Engineer: An arginine sits at the end of a strand, just before a glycine-asparagine loop, in the CRM domain-containing protein from Sulfodiicoccus acidiphilus. That protein is our target, and the binder is a nanobody.

Target: MSVGKRGLTEGSLNEISKRLKREGILKVRMRVAVEDRERFAVDASRRLGAKLLEVRGNTFIVVRDEASTGRGKGSS

Starting nanobody: QVQLQESGGGLVQAGGSLRLSCAVSGISVRNRQLYWYRQAPGKQRELVAIILRSGPPFYADSAKGRFTISRDNTKNTVYLQMDNLKPEDTAVYYCNADDGYDDYWGQGTQVTVSS

Here is the predicted structure of the unmutated complex.
Amino acid sequence: MSVGKRGLTEGSLNEISKRLKREGILKVRMRVAVEDRERFAVDASRRLGAKLLEVRGNTFIVVRDEASTGRGKGSS
Amino acid sequence: QVQLQESGGGLVQAGGSLRLSCAVSGISVRNRQLYWYRQAPGKQRELVAIILRSGPPFYADSAKGRFTISRDNTKNTVYLQMDNLKPEDTAVYYCNADDGYDDYWGQGTQVTVSS
Repeated sequence: MSVGKRGLTEGSLNEISKRLKREGILKVRMRVAVEDRERFAVDASRRLGAKLLEVRGNTFIVVRDEASTGRGKGSS
Repeated sequence: QVQLQESGGGLVQAGGSLRLSCAVSGISVRNRQLYWYRQAPGKQRELVAIILRSGPPFYADSAKGRFTISRDNTKNTVYLQMDNLKPEDTAVYYCNADDGYDDYWGQGTQVTVSS
């Protein structure tokens, strides 16, 4: 999934949130023009209520926070 | 020239198993972060599994406990072992090599799971 074209719009956040809830993990690609990639990824993960797993080059990986999804305490 | 070629897809009964292969040329799978994705008809492409440079692999919820990603550095190949397959696993499966800068994709291999 890529967000760099339009930045973090409400529409993009809603789409990412729905997919993350369903799938549990996403790789998100930032545009090359994103000025501070780590700050962008941290802000995105916070606004999603997600855990930031890794920032690498122009990508970051978010994982669903188990406490926020209503899933059991199982490993997922 | 970098190429990724998936294979090993096919038709299988529910509960069955398949092993997908992604043969990579032009870059090494050694010390790279590699991914399996899938796309079912009418749905968005979704991440299935990640193999990191080091440490444990990561899986989407739909794959946990049933799928295993691995690599063979000698053959420069990445695998997805899929066990206990379900009809909802029916999709085209894609291999992806992405170092955060260069983003390489294969053409995909069809997996069809009948009930």

Analyst: All structures and binding outcomes here come from computation, not measurement. Numbering runs sequentially along each chain, with no antibody scheme.

Engineer: What does the nanobody mutation Q33E do in CDR1?

Analyst: Q33 has no contacts to report, since the starting design cannot be placed reliably. The mutation is predicted to be helpful and enters the parent sequence, the best design so far. E33 forms a salt bridge with that arginine, target R56, which probably outweighs repulsion from target E54 nearby.

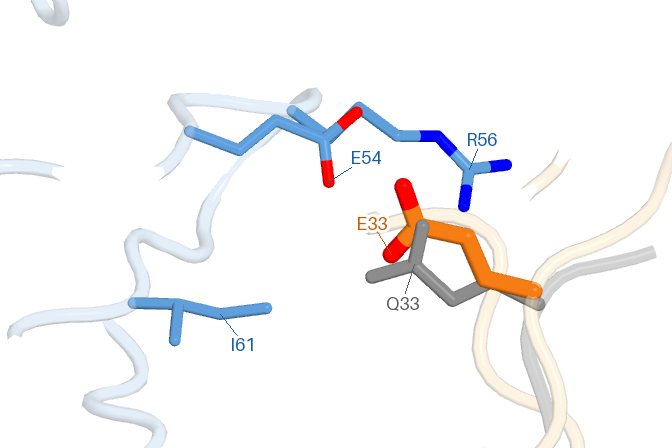
Q33E near target E54, R56 and I61, with the old side chain gray, the new one orange and target residues blue. Here and below, any dashes link polar atoms that lie close in one sampled model; the text counts only contacts that most of the models share.

Engineer: And G100Q in CDR3?

Analyst: G100 hydrogen-bonds through its backbone to target R29 and to the backbone of target N58. The candidate is strongly disfavored by the calculation and has no dependable pose. Glycine may allow a close approach or backbone shape that glutamine cannot.

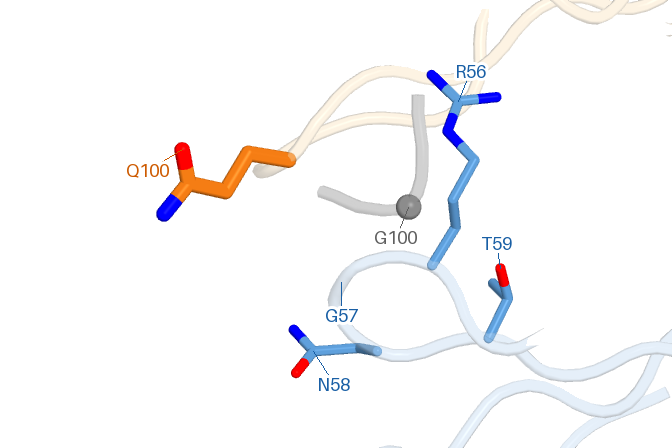
G100Q laid onto the earlier pose, with target R56, G57, N58 and T59.

Engineer: What about I50A+D98E+G100S?

Analyst: I50 in CDR2 rests against target I25 and I61, D98 in CDR3 forms salt bridges with target K27 and R29, and G100 makes its backbone bonds. This is a large predicted loss, with no reliable placement. Nonpolar contact, charge pairing and loop shape could all suffer.

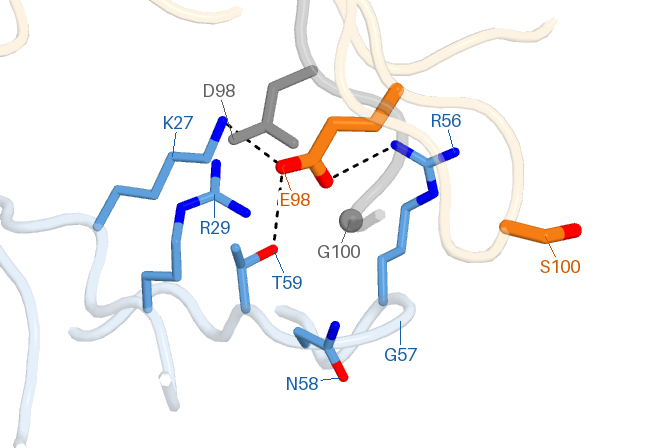
D98E and G100S with target K27, R29 and R56 through T59.

Engineer: How does D103E fare?

Analyst: D103 in CDR3 lies against target R29 in a salt bridge. The mutation comes out ahead in the prediction and is kept. E103 pairs with both target K27 and R29, plausibly because glutamate carries the same charge farther out.

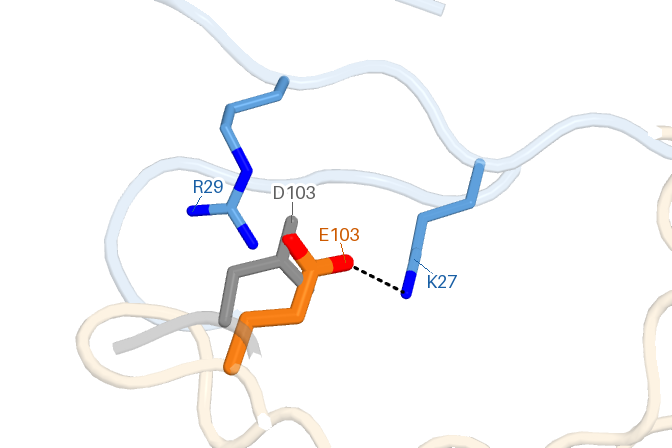
D103E with target K27 and R29.

Engineer: What happens with R53E+P56D in CDR2?

Analyst: R53 presses against target R56, positive beside positive, while P56 has no lasting contact. The pair is favored by the calculation and joins the parent sequence. Neither new residue holds a steady contact here, but E33 settles against target R56, D98's backbone bonds to it, and E103 leans on target R29. Relief of repulsion is a likely reason, though neither mutation is isolated.

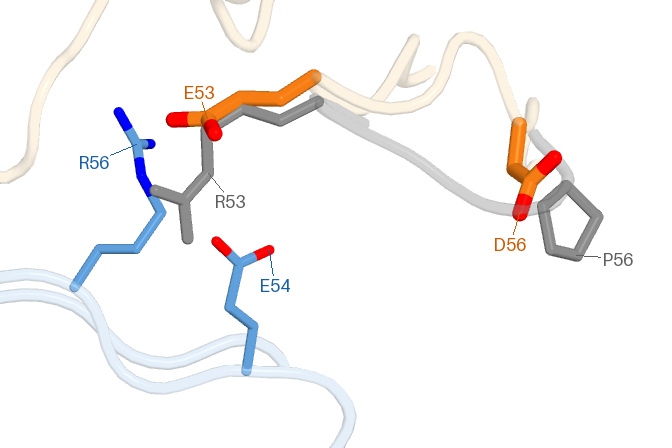
R53E and P56D with target E54 and R56.

Engineer: And D98E+G100N?

Analyst: D98 has its salt bridges and the backbone bond to target R56, and G100 bonds to target R29 and N58. The candidate falls far behind in the prediction. E98 keeps the salt bridges and framework Y37 comes against target K27, but the backbone bonds at both mutated positions vanish. N100 only grazes the target loop, suggesting that charge pairing cannot replace a close backbone fit.

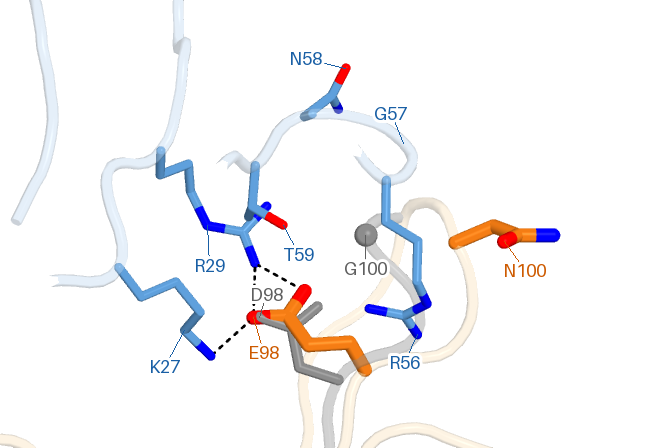
D98E and G100N with target K27, R29 and R56 through T59.

Engineer: What does D99Y do?

Analyst: D99 in CDR3 merely brushes target R56. The mutation is predicted to be very harmful. Y99 finds no steady partner, and although nanobody Y101 reaches target N58, the bonds from D98 to target R56 and from G100 to target N58 disappear. The aspartate may hold the loop in position for its neighbors.

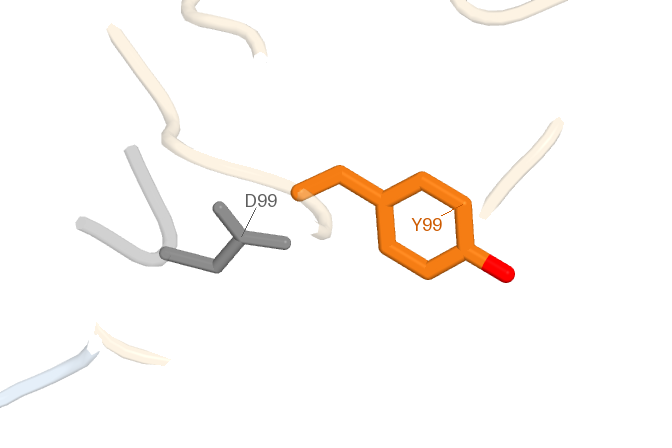
D99Y, with the old binder laid onto the new pose and no target residue close enough to draw.

Engineer: How about F58L+D99M+G100H?

Analyst: F58 in CDR2 covers target I25 and L53, D99 brushes target R56, and G100 makes its backbone bonds. The result is a predicted loss. L58 retains only target I25, which I50 lets go, and M99 has no stable contact. H100 lies against target R56 and G57 and bonds to the latter's backbone, but the glycine's bonds are gone. New contacts, including nanobody Q44 to target R19 and S62 to target E23, apparently fail to compensate.

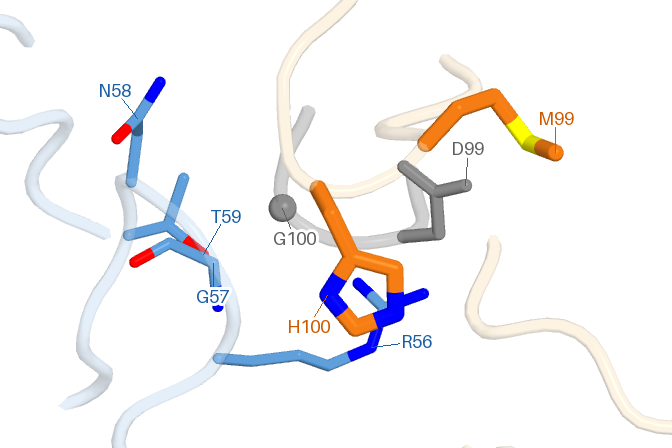
G100H and D99M with target R56 through T59.

Engineer: And Y59F+D98S+Y101L?

Analyst: Nanobody Y59 grazes target I25, D98 engages target K27, R29 and R56, and Y101 rests on target G57. The calculation strongly disfavors this candidate and cannot place it with confidence. Losing D98's charge is a plausible cause, but the other mutations may contribute.

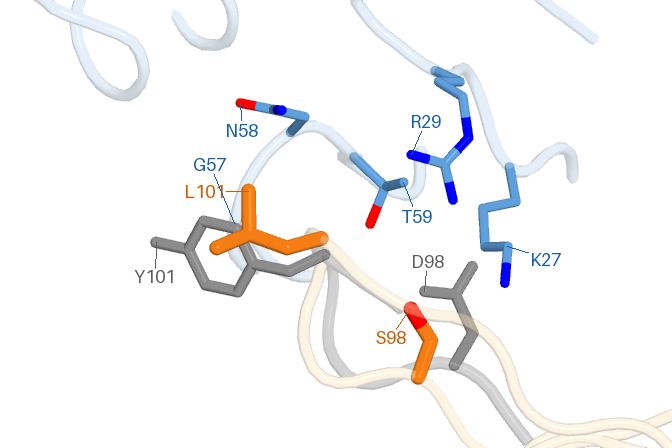
D98S and Y101L with target K27, R29, G57, N58 and T59.

Engineer: What about D99K?

Analyst: The aspartate has just its light touch on target R56. Lysine brings a large predicted loss. It makes no steady contact, and the same neighboring backbone bonds break as with tyrosine. Since neutral and positive replacements both do this, the missing aspartate probably matters more than added repulsion.

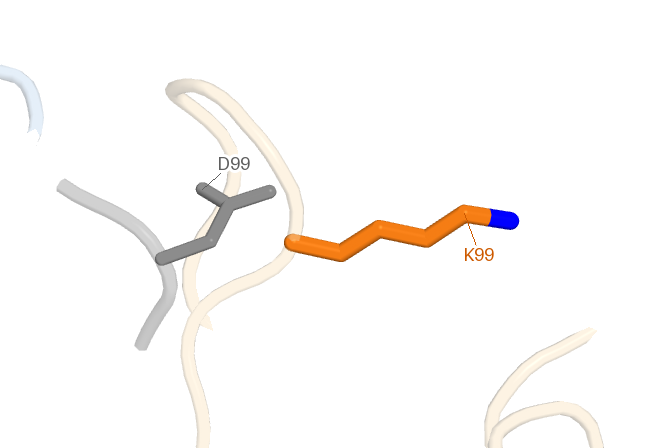
D99K, with the old binder laid onto the new pose and no target residue within drawing range.

Engineer: How does E33Y+I50M+Y59F compare?

Analyst: E33 pairs with target R56 beside target E54, I50 contacts target I25 and I61, and Y59 skims target I25. The candidate comes out behind in the prediction. Y33 hydrogen-bonds to target E54 and still lies against R56, but without a salt bridge. M50 keeps only target I61, F59 still skims I25, and D98 loses its backbone bond. The lost charge pair and reduced nonpolar contact may both count.

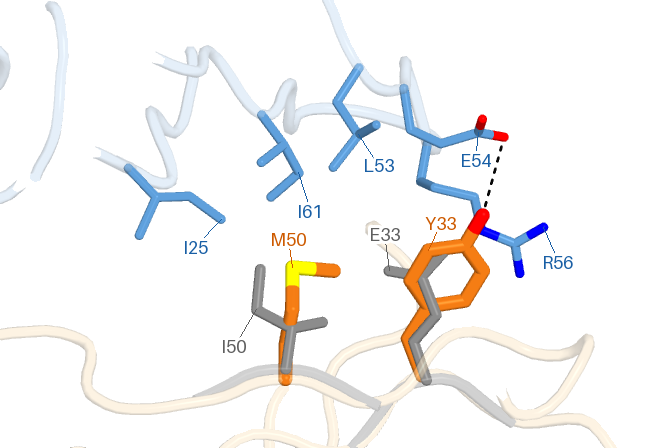
E33Y and I50M with target I25, L53, E54, R56 and I61.

Engineer: And F58R+D98G+E103Q?

Analyst: F58 covers target I25 and L53, D98 pairs with target K27 and R29, and E103 pairs with R29. Together these mutations are predicted to be very harmful. R58 keeps only target L53, G98 keeps only the backbone bond to target R56, and Q103 hardly reaches the basic pair. Nanobody I50, N96 and G100 lose contacts too. Removing acids opposite a positive patch probably explains much of it.

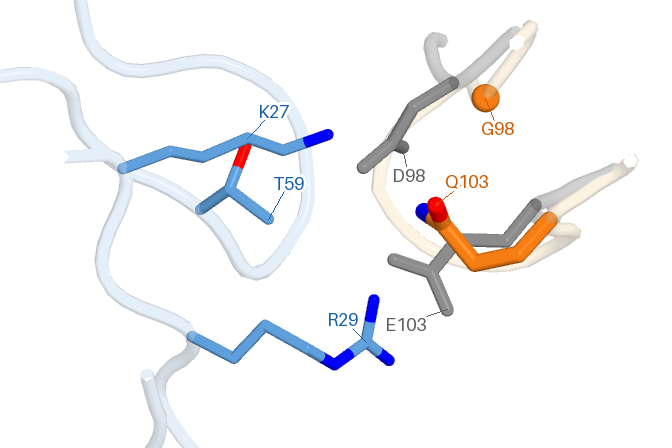
D98G and E103Q with target K27, R29 and T59.

Engineer: What do L52H+S54N+P57T do in CDR2?

Analyst: L52 lightly touches target E54, while S54 and P57 have no steady partners. This is a predicted gain, and all three enter the parent sequence. H52 grazes target E54 and R56, and N54 and T57 make no lasting contact. I50 loses target I25 and D98 loses its backbone bond, so the contacts do not explain the gain.

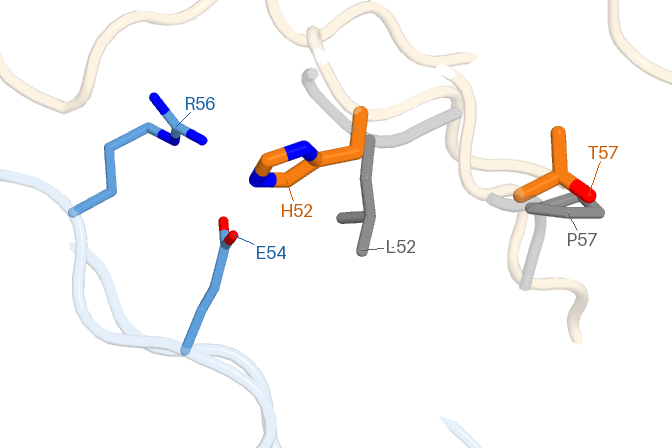
L52H and P57T with target E54 and R56.

Engineer: How about Y101I?

Analyst: Y101 rests on target G57. The mutation is predicted to be harmless but no real improvement, so tyrosine stays. I101 only brushes target R29 and G57, suggesting that the ring's contact is dispensable.

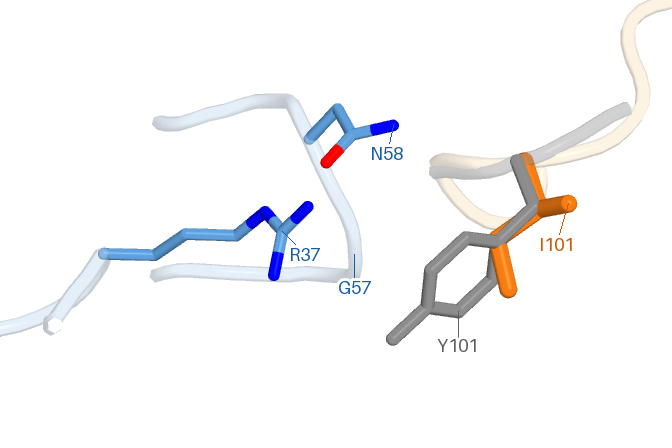
Y101I with target R37, G57 and N58.

Engineer: And G100Y?

Analyst: G100 still bonds to target R29 and N58. Tyrosine lands far behind in the prediction. It lies against target R56 and G57, but both backbone bonds go, and Y101 loses target G57. A side chain here seems to disturb the loop's fit.

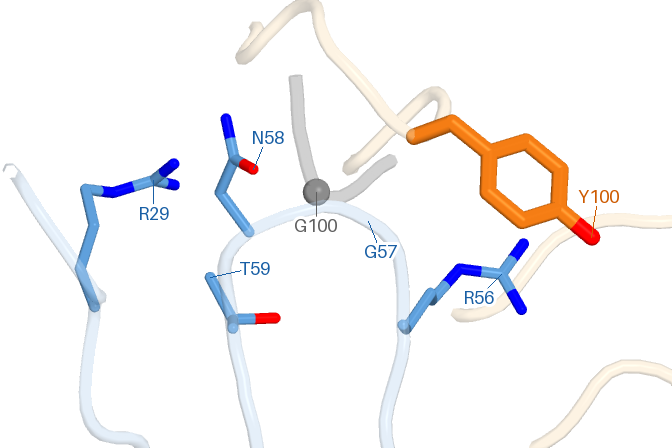
G100Y with target R29 and R56 through T59.

Engineer: What happens with H52W+D98L+D99F?

Analyst: H52 grazes target E54 and R56, D98 pairs with target K27 and R29, and D99 brushes target R56 and G57. The predicted loss is large, and no trustworthy pose emerges. Hydrophobic groups in place of acids probably suit this basic surface poorly, though the blame cannot be divided.

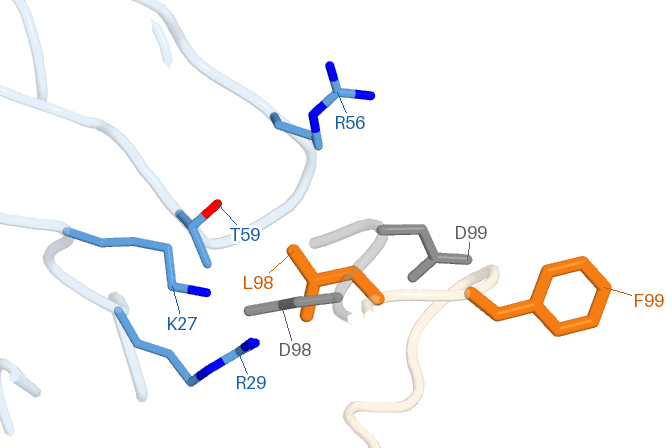
D98L and D99F laid onto the earlier pose, with target K27, R29, R56 and T59.

Engineer: And Y35V+G100H?

Analyst: Y35 in CDR1 lies along target K27, and G100 has its usual bonds. The pair is heavily disfavored by the calculation. V35 scarcely reaches the lysine, and H100 keeps the bond to target N58 but not R29. Nanobody Y37 and N96 lose their hydrogen bonds to target K27, and L47 leaves target I25. E33 gains a salt bridge to K27 and H52 a bond to target R56, but these seem insufficient.

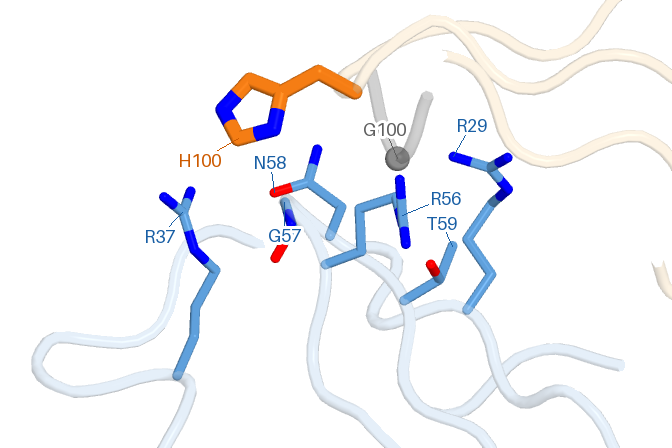
G100H with target R29, R37 and R56 through T59.

Engineer: Which design is best overall?

Analyst: The one carrying Q33E+L52H+R53E+S54N+P56D+P57T+D103E. It comes out far ahead of the start in the prediction, with a confidently modelled interface.

Final nanobody: QVQLQESGGGLVQAGGSLRLSCAVSGISVRNRELYWYRQAPGKQRELVAIIHENGDTFYADSAKGRFTISRDNTKNTVYLQMDNLKPEDTAVYYCNADDGYDEYWGQGTQVTVSS

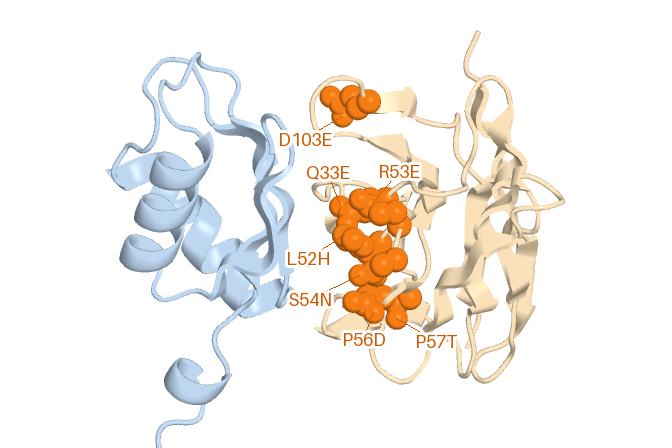
The final complex, with the target pale blue, the binder pale orange and side chains that differ from the start as orange spheres.

Engineer: So what does this target want from a binder?

Analyst: The predictions favor acids facing its basic strand residues. In the final model, nanobody E33 and E53 pair with target R56, D98 with target K27 and R29, and E103 with R29. Target K27 also takes Y35 alongside it and hydrogen bonds from Y37 and N96.

Nonpolar L47, I50 and F58 cover target I25, I61 and L53 respectively. In the framework, Q44 and R45 bond to target E15 and R19, and D61 to target E23 and R64, though no mutation probes these.

In CDR3, the predictions favor glycine at 100 for its backbone bonds and aspartate at 99 despite its faint contact, while 101 tolerates isoleucine. They weigh against a side chain at 100, against removing the loop's acids and, less certainly, against a positive residue beside target R56.